Interviewer: A lone tryptophan sits among the acidic and greasy side chains of this site. It belongs to a DUF4259 domain-containing protein from Herbaspirillum, possibly shown here as just one domain, and the binder is a 63-residue minibinder.

The target: MGAWSYEPFGNDDACDWIAQLKESNDLGMLDAVFDVVLSFEGSYLEVTEACEAIAAAEVLARLLGNYGTGDAGPEAVNAWIKRVEVQPPTSLLAKANLALERIGSGPSELKELWAESDDVEAWLASVAELQRRVSGGANNSNYRP

The starting binder: NKKLKKLIKLFKEDKISMKKLLEIFEKILAKSSKGKYYIKVFKKNGKRHPEKYIKIIIKFLEQ

Structure prediction before any mutation:
Amino acid sequence: MGAWSYEPFGNDDACDWIAQLKESNDLGMLDAVFDVVLSFEGSYLEVTEACEAIAAAEVLARLLGNYGTGDAGPEAVNAWIKRVEVQPPTSLLAKANLALERIGSGPSELKELWAESDDVEAWLASVAELQRRVSGGANNSNYRP
Amino acid sequence: NKKLKKLIKLFKEDKISMKKLLEIFEKILAKSSKGKYYIKVFKKNGKRHPEKYIKIIIKFLEQ
Repeated sequence: MGAWSYEPFGNDDACDWIAQLKESNDLGMLDAVFDVVLSFEGSYLEVTEACEAIAAAEVLARLLGNYGTGDAGPEAVNAWIKRVEVQPPTSLLAKANLALERIGSGPSELKELWAESDDVEAWLASVAELQRRVSGGANNSNYRP
Repeated sequence: NKKLKKLIKLFKEDKISMKKLLEIFEKILAKSSKGKYYIKVFKKNGKRHPEKYIKIIIKFLEQ
């Protein structure tokens, strides 16, 4: 994977997915990427699909107004969120959390790649923190008070 | 479902091309952003994991 950070948008797979997201006007691409991750079940999950799902989960957290303290990433993400401005359904948030759990706990190429680095604990903490932001309830304004 | 299983078999046996398989999927899936994403993912990864991505598409189509 072409990564410069463990943060959700800190890799080439996430950025390529964002370039695609710019052409969509609804939550379908987010739903689809979580379905792909969950389709692996107990099988070996590959890095591209995991990175795309993490990026999609960050977009969901931002739609809720639940921004993290990390890198903001590409301006295209914030522009898309402001343009779409949709309340994510509870079922999609639940699906996102199942996908994140799968990435961090099951047979996962992305987890194995980070395990070879000094940053694996920071990466796992980043994923767990994203799960909390996805679970943290809606913020109707899409900004922090 | 049965027609799609036949497509999977033909694709794995090199009897139908990736291009032809994508044409079939595009006609079915082009009406939604979710379907369009599956087309892009299949185009990118389909030969590497044909059964997995075709199964995802079948499950979506059966909804």

Designer: That is the target's Trp17, near its Met29, Ala32 and Val33. Everything said here about structures and binding comes from computed predictions, not measurements. Each candidate is made from the baseline, the best design so far, and compared with it.

Interviewer: In the binder's third helix, what happens with tyrosine 37 to leucine plus lysine 40 to leucine?

Designer: Predicted affinity decreases. In the baseline, Tyr37 rests against the target's Trp17, Met29, Ala32 and Val33 and hydrogen-bonds to its Glu52, while Lys40 meets the target's Gln20 and forms a salt bridge with Glu23. Leucine can make neither polar interaction. The candidate has no reliable pose, and the pairing leaves each mutation's share unknown.

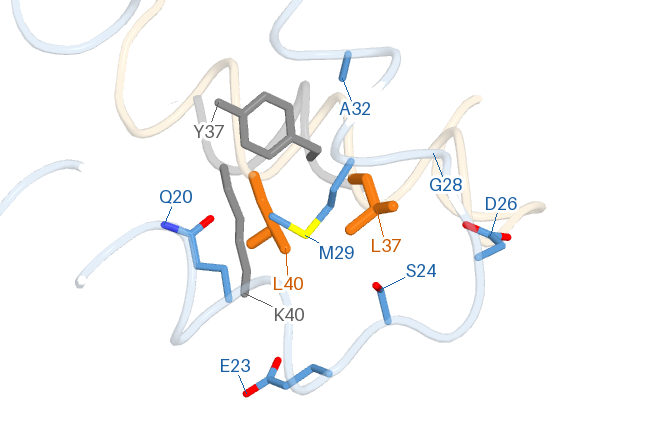
Tyrosine 37 to leucine and lysine 40 to leucine near the target's Gln20, Glu23, Met29 and Ala32, with old side chains gray, new ones orange and target residues blue. The close-ups each come from a single predicted structure, whose polar contacts are dashed; a bond that most other predictions lack is treated as absent in the text.

Interviewer: And tyrosine 37 to isoleucine, alone?

Designer: The predicted effect is negative. Again the binder cannot be placed with confidence. Isoleucine is hydrophobic but shorter, with no ring or hydroxyl, so it probably cannot both cover the patch around the target's Trp17 and reach its Glu52.

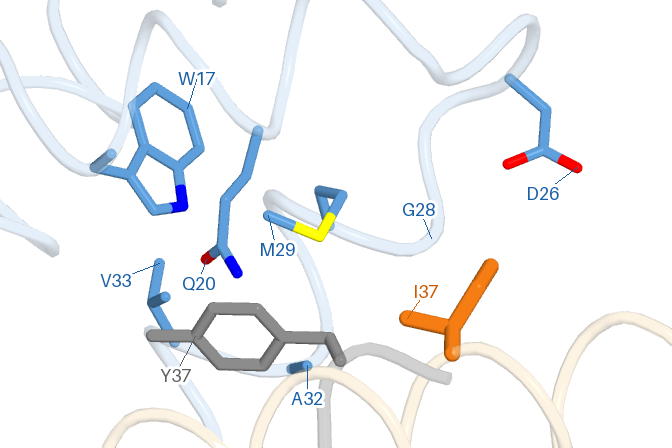
Tyrosine 37 to isoleucine, with the target's Trp17, Met29, Ala32 and Val33.

Interviewer: What about tyrosine 37 to phenylalanine?

Designer: Predicted affinity decreases here too, and the pose is uncertain. Phenylalanine keeps the ring and lacks only the hydroxyl, which suggests that the hydrogen bond to the target's Glu52 helps seat the binder. The starting design remains the baseline.

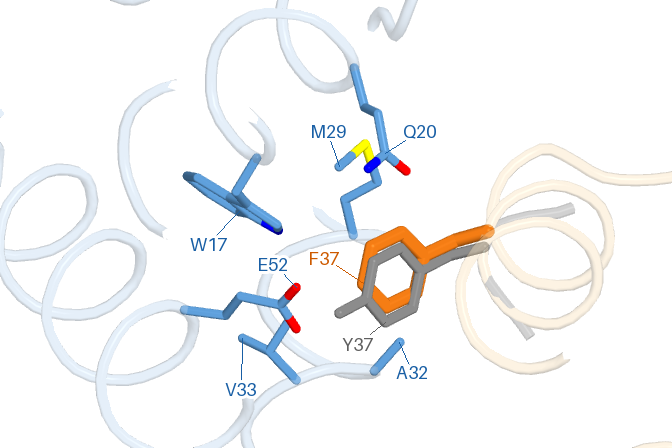
Tyrosine 37 to phenylalanine, with the target's Trp17, Met29 and Glu52.

Interviewer: How does the binder fare with isoleucine 28 to asparagine in the second helix and lysine 52 to isoleucine in the fourth?

Designer: The predicted effect is strongly positive, and both mutations enter the baseline. Position 28 makes no consistent contact with the target before or after. The binder's Lys52 lay against the target's Phe40; Ile52 meets both Phe40 and Ser39, and the binder's His49 now touches Phe40 too. A branched hydrocarbon plausibly suits that aromatic surface better than a flexible, charged chain, though neither mutation is tested alone.

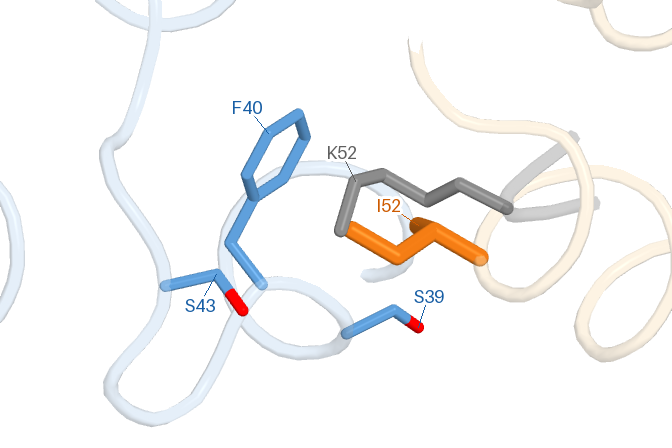
Lysine 52 to isoleucine, with the target's Ser39, Phe40 and Ser43.

Interviewer: In the third helix, what does arginine 48 to tyrosine do?

Designer: Predicted affinity decreases sharply. Arg48 forms a salt bridge with Glu46, in a loop of the target, whereas tyrosine only grazes that residue. A neutral ring seems a poor substitute for a positive charge opposite a carboxylate.

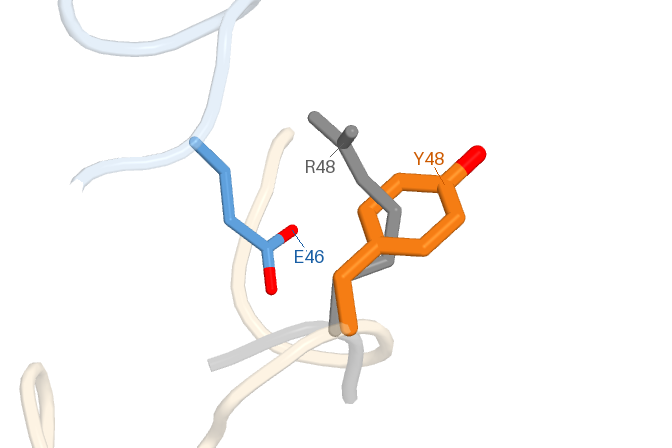
Arginine 48 to tyrosine by the target's Glu46, with the old binder laid onto the new pose.

Interviewer: And serine 33 to isoleucine, in the same helix?

Designer: That has a large negative predicted effect. Ser33 hydrogen-bonds to the target's loop residue Asp26, and isoleucine makes no lasting contact in its place. An unfavorable approach between the binder's Lys34 and the target's Lys95 also disappears, but that apparently cannot make up for losing the small polar side chain.

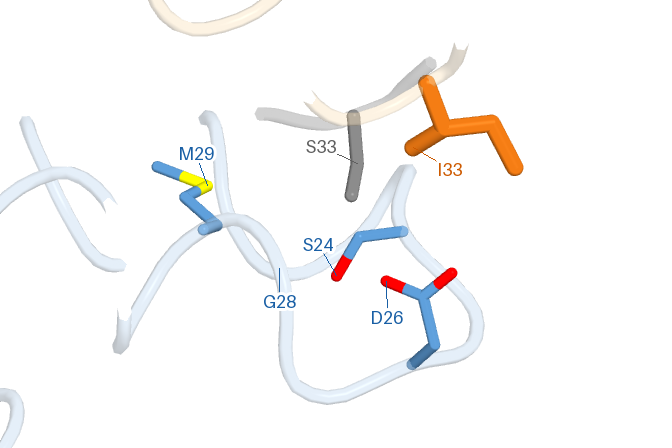
Serine 33 to isoleucine, with the target's Ser24, Asp26, Gly28 and Met29.

Interviewer: What follows from isoleucine 56 to proline, in the fourth helix?

Designer: A steep decrease in predicted affinity. Ile56 sits against the target's Val36 and Ser39, and with proline no dependable pose emerges. Proline lacks the backbone amide hydrogen that a helix uses, so it may distort the helix as well as remove a hydrophobic contact.

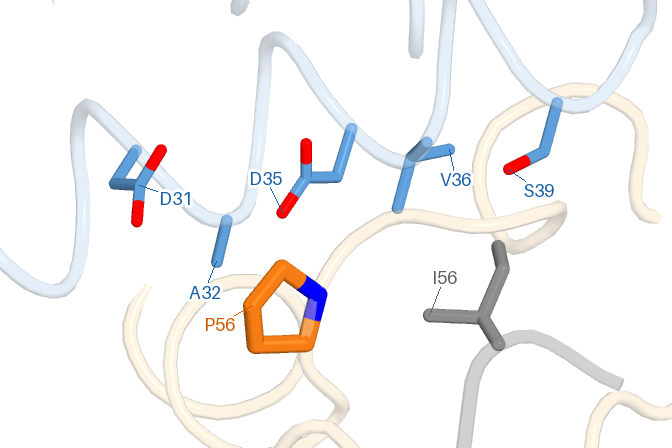
Isoleucine 56 to proline near the target's Asp35, Val36 and Ser39, with the variant laid onto the earlier design's pose.

Interviewer: What about arginine 48 to lysine?

Designer: Predicted affinity increases, so Lys48 joins the baseline. It keeps the salt bridge with the target's Glu46 and also nestles against that residue. Together with the tyrosine result, this suggests that the position needs a positive charge and that the slimmer lysine fits more closely.

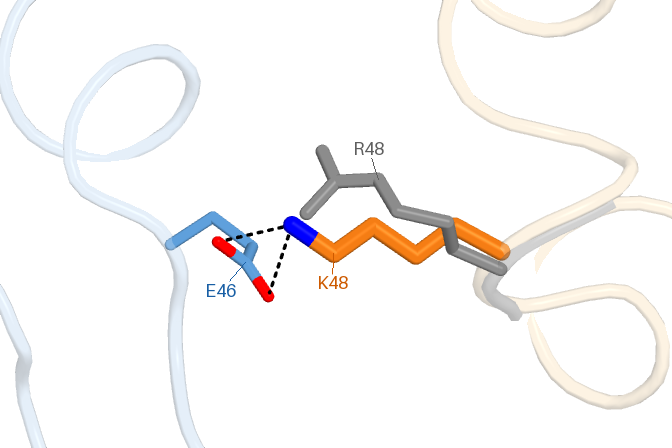
Arginine 48 to lysine, with the target's Glu46.

Interviewer: And the opposite exchange a turn earlier, lysine 44 to arginine?

Designer: The predicted effect is positive, and Arg44 is carried forward. Lys44 had no regular partner on the target. Arginine lies against the target's Thr48 and forms salt bridges with its Glu49 and Glu52. Since the charge is unchanged, the gain probably comes from longer reach and a broad guanidinium group that can span neighboring carboxylates.

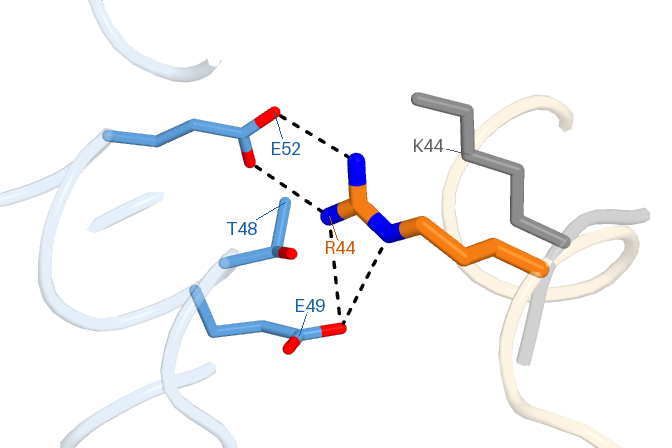
Lysine 44 to arginine, with the target's Thr48, Glu49 and Glu52.

Interviewer: What does lysine 36 to arginine do, also in the third helix?

Designer: Predicted affinity is essentially unchanged, and the baseline keeps Lys36. Either side chain merely brushes the target's Gln20, so arginine seems to have little to grip. The binder's Lys40 gains a salt bridge with the target's Glu52, without a clear benefit.

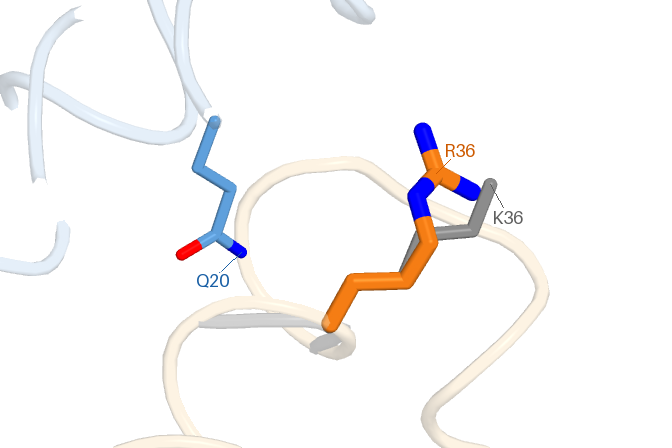
Lysine 36 to arginine, with the target's Gln20.

Interviewer: How about methionine 18 to leucine in the second helix, with tyrosine 38 to leucine in the third?

Designer: The predicted effect is negative. Position 18 has no persistent target contact in either form. Tyr38 covers the target's Ala32 and Val36 in the current baseline, and leucine hardly reaches them. The binder's His49 also loses its packing with the target's Glu46, and Ile56 shifts from the target's Asp35 to Ser39. Poorer coverage at 38 is a plausible cause, but the mutation at 18 may contribute.

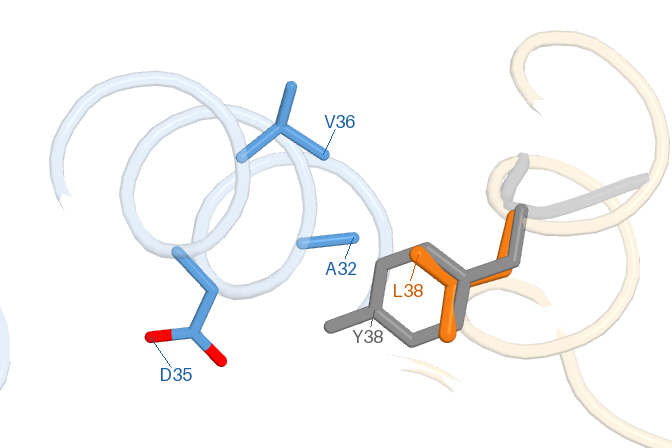
Tyrosine 38 to leucine, with the target's Ala32, Asp35 and Val36.

Interviewer: What happens with tyrosine 37 to asparagine and isoleucine 52 to asparagine together?

Designer: Predicted affinity decreases greatly. The pose shifts, and Asn37 touches only the target's Gly28, giving up the Trp17 patch and the bond to Glu52. The binder's Asn52 keeps the target's Phe40 but loses Ser39. Its Ser33 lets go of the target's Asp26, and Lys34 of Gly28 and Asp31, although Tyr38 and Val41 find new contacts. Small amides probably cover these greasy surfaces badly, but the two effects cannot be separated.

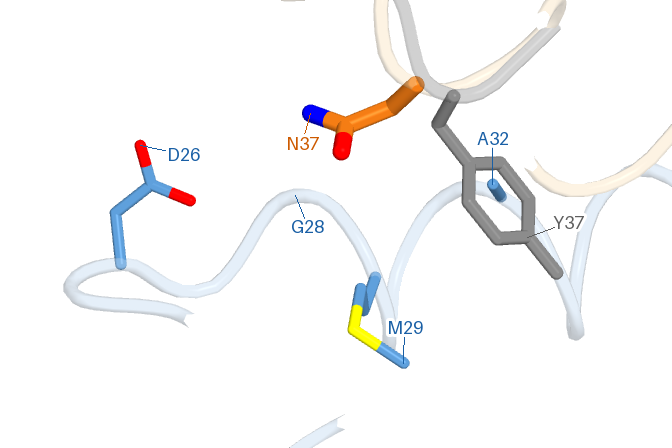
Tyrosine 37 to asparagine near the target's Asp26, Gly28, Met29 and Ala32, with the old binder laid onto the new pose.

Interviewer: And tyrosine 53 to lysine, in the fourth helix?

Designer: The predicted effect is strongly negative. Tyr53 lays its ring against the target's Val36 and Phe40 and hydrogen-bonds to Glu49, while lysine holds on to none of them. Some contacts form elsewhere, but the binder also loses the bridge from Lys34 to the target's Asp35 and the bond from Asn45 to Glu49. Even near an acid, positive charge apparently cannot replace a ring with a polar tip.

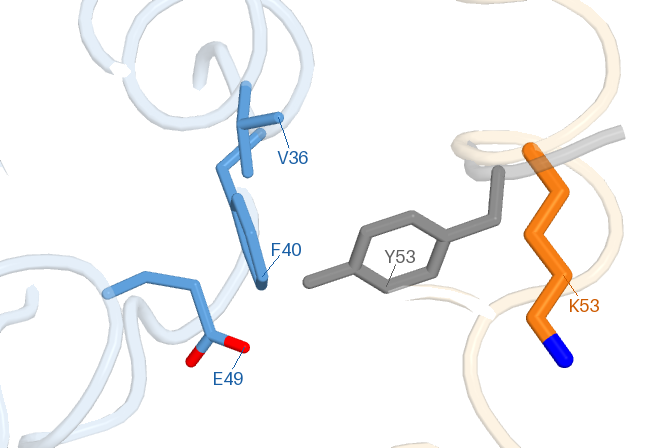
Tyrosine 53 to lysine, with the target's Val36, Phe40 and Glu49.

Interviewer: What about lysine 40 to alanine with arginine 44 to tryptophan?

Designer: There is a large decrease in predicted affinity. The binder's Lys40 hydrogen-bonds to the target's Gln20 in this baseline, and alanine scarcely meets it. Trp44 keeps none of arginine's contacts with the target's Thr48, Glu49 and Glu52, and the binder's Asn45 loses its bond to Glu49. Removing two positive charges from beside an acidic surface is a likely explanation, with neither mutation isolated.

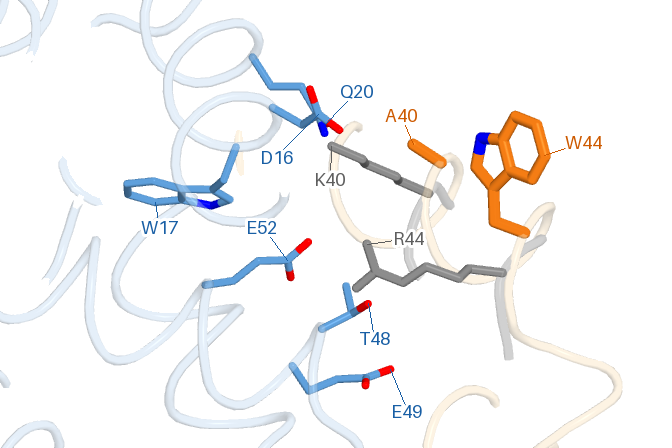
Arginine 44 to tryptophan and lysine 40 to alanine, with the target's Trp17, Gln20, Thr48, Glu49 and Glu52.

Interviewer: From this baseline, how does lysine 48 to tyrosine fare?

Designer: Predicted affinity decreases. The salt bridge and close fit with the target's Glu46 both vanish, and tyrosine finds no stable partner. The binder's Tyr38 gains a hydrogen bond to the target's Asp35, but that seems not to offset the missing charge pair.

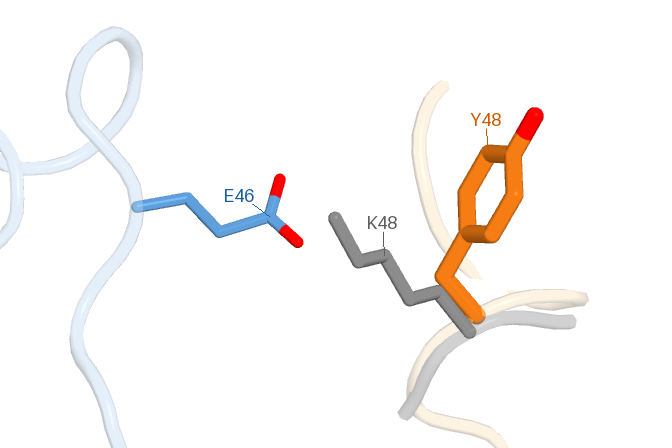
Lysine 48 to tyrosine, with the target's Glu46.

Interviewer: And isoleucine 56 to tyrosine?

Designer: The predicted effect is negative, and large. Ile56 now rests on the target's Asp35 and Val36. Tyrosine stays against Asp35 and hydrogen-bonds to it, but leaves Val36. A compact hydrophobic fit appears to be worth more here than an added polar bond.

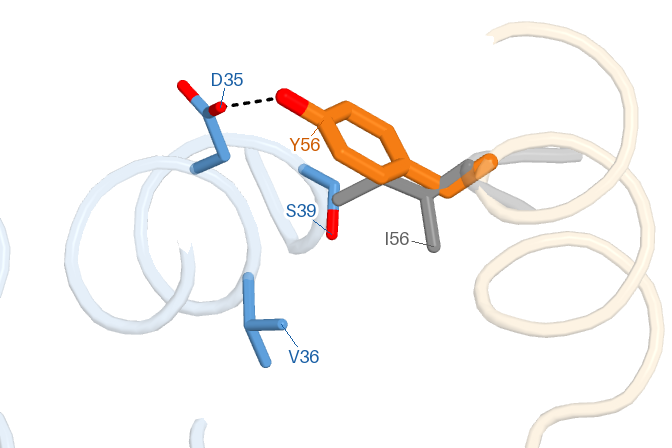
Isoleucine 56 to tyrosine, with the target's Asp35, Val36 and Ser39.

Interviewer: What does tyrosine 38 to tryptophan do?

Designer: Predicted affinity decreases. Tryptophan keeps the target's Ala32 but loses Val36, and the binder's Lys34 and Ile56 both lose their hold on the target's Asp35. With leucine also falling short of Val36, tyrosine's size and shape seem the best match among those tried.

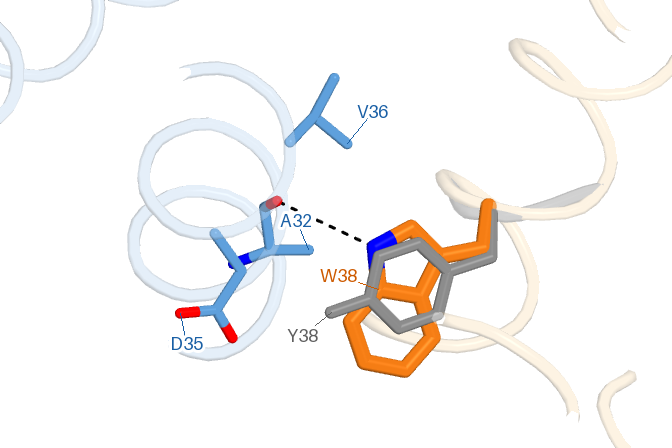
Tyrosine 38 to tryptophan, with the target's Ala32, Asp35 and Val36.

Interviewer: Which design comes out best overall?

Designer: The baseline carrying isoleucine 28 to asparagine, lysine 44 to arginine, arginine 48 to lysine and lysine 52 to isoleucine. Its predicted affinity is far higher than the starting design's, and its interface is modelled with confidence.

Its sequence: NKKLKKLIKLFKEDKISMKKLLEIFEKNLAKSSKGKYYIKVFKRNGKKHPEIYIKIIIKFLEQ

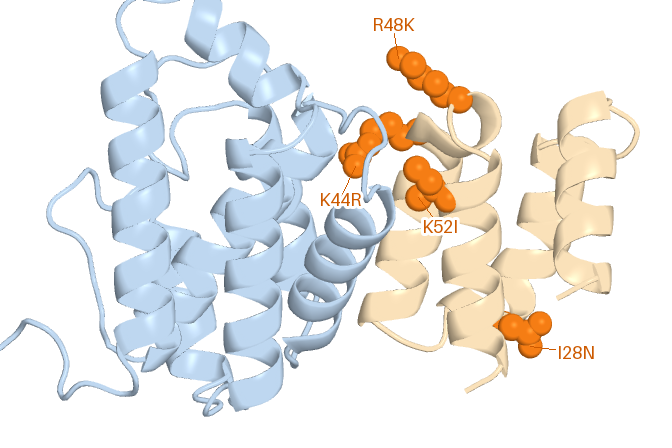
The whole final complex, with the target pale blue, the binder pale orange and side chains that differ from the start as orange spheres.

Interviewer: So what does this target want from a binder?

Designer: The predictions favor hydrophobic coverage bordered by well-placed polar groups, presented by the binder's third and fourth helices. Tyrosine suits position 37, over the target's Trp17 patch, and position 53, over its Val36 and Phe40, each with a hydroxyl reaching a glutamate. Tyr38 and Ile56 also cover the target's Val36. Isoleucine at 52 appears to suit its Phe40, though that evidence comes from paired mutations.

Around these, the predictions favor serine at 33 for the target's Asp26, arginine at 44 for its Glu49 and Glu52, and lysine at 48 for its Glu46. The binder's Lys34, Lys40, Asn45 and His49 add polar contacts whose individual worth is untested. They argue against losing the hydroxyl or ring at 37, putting aromatics in place of the charges at 44 and 48, and using isoleucine at 33, tryptophan at 38, lysine at 53, or proline or tyrosine at 56.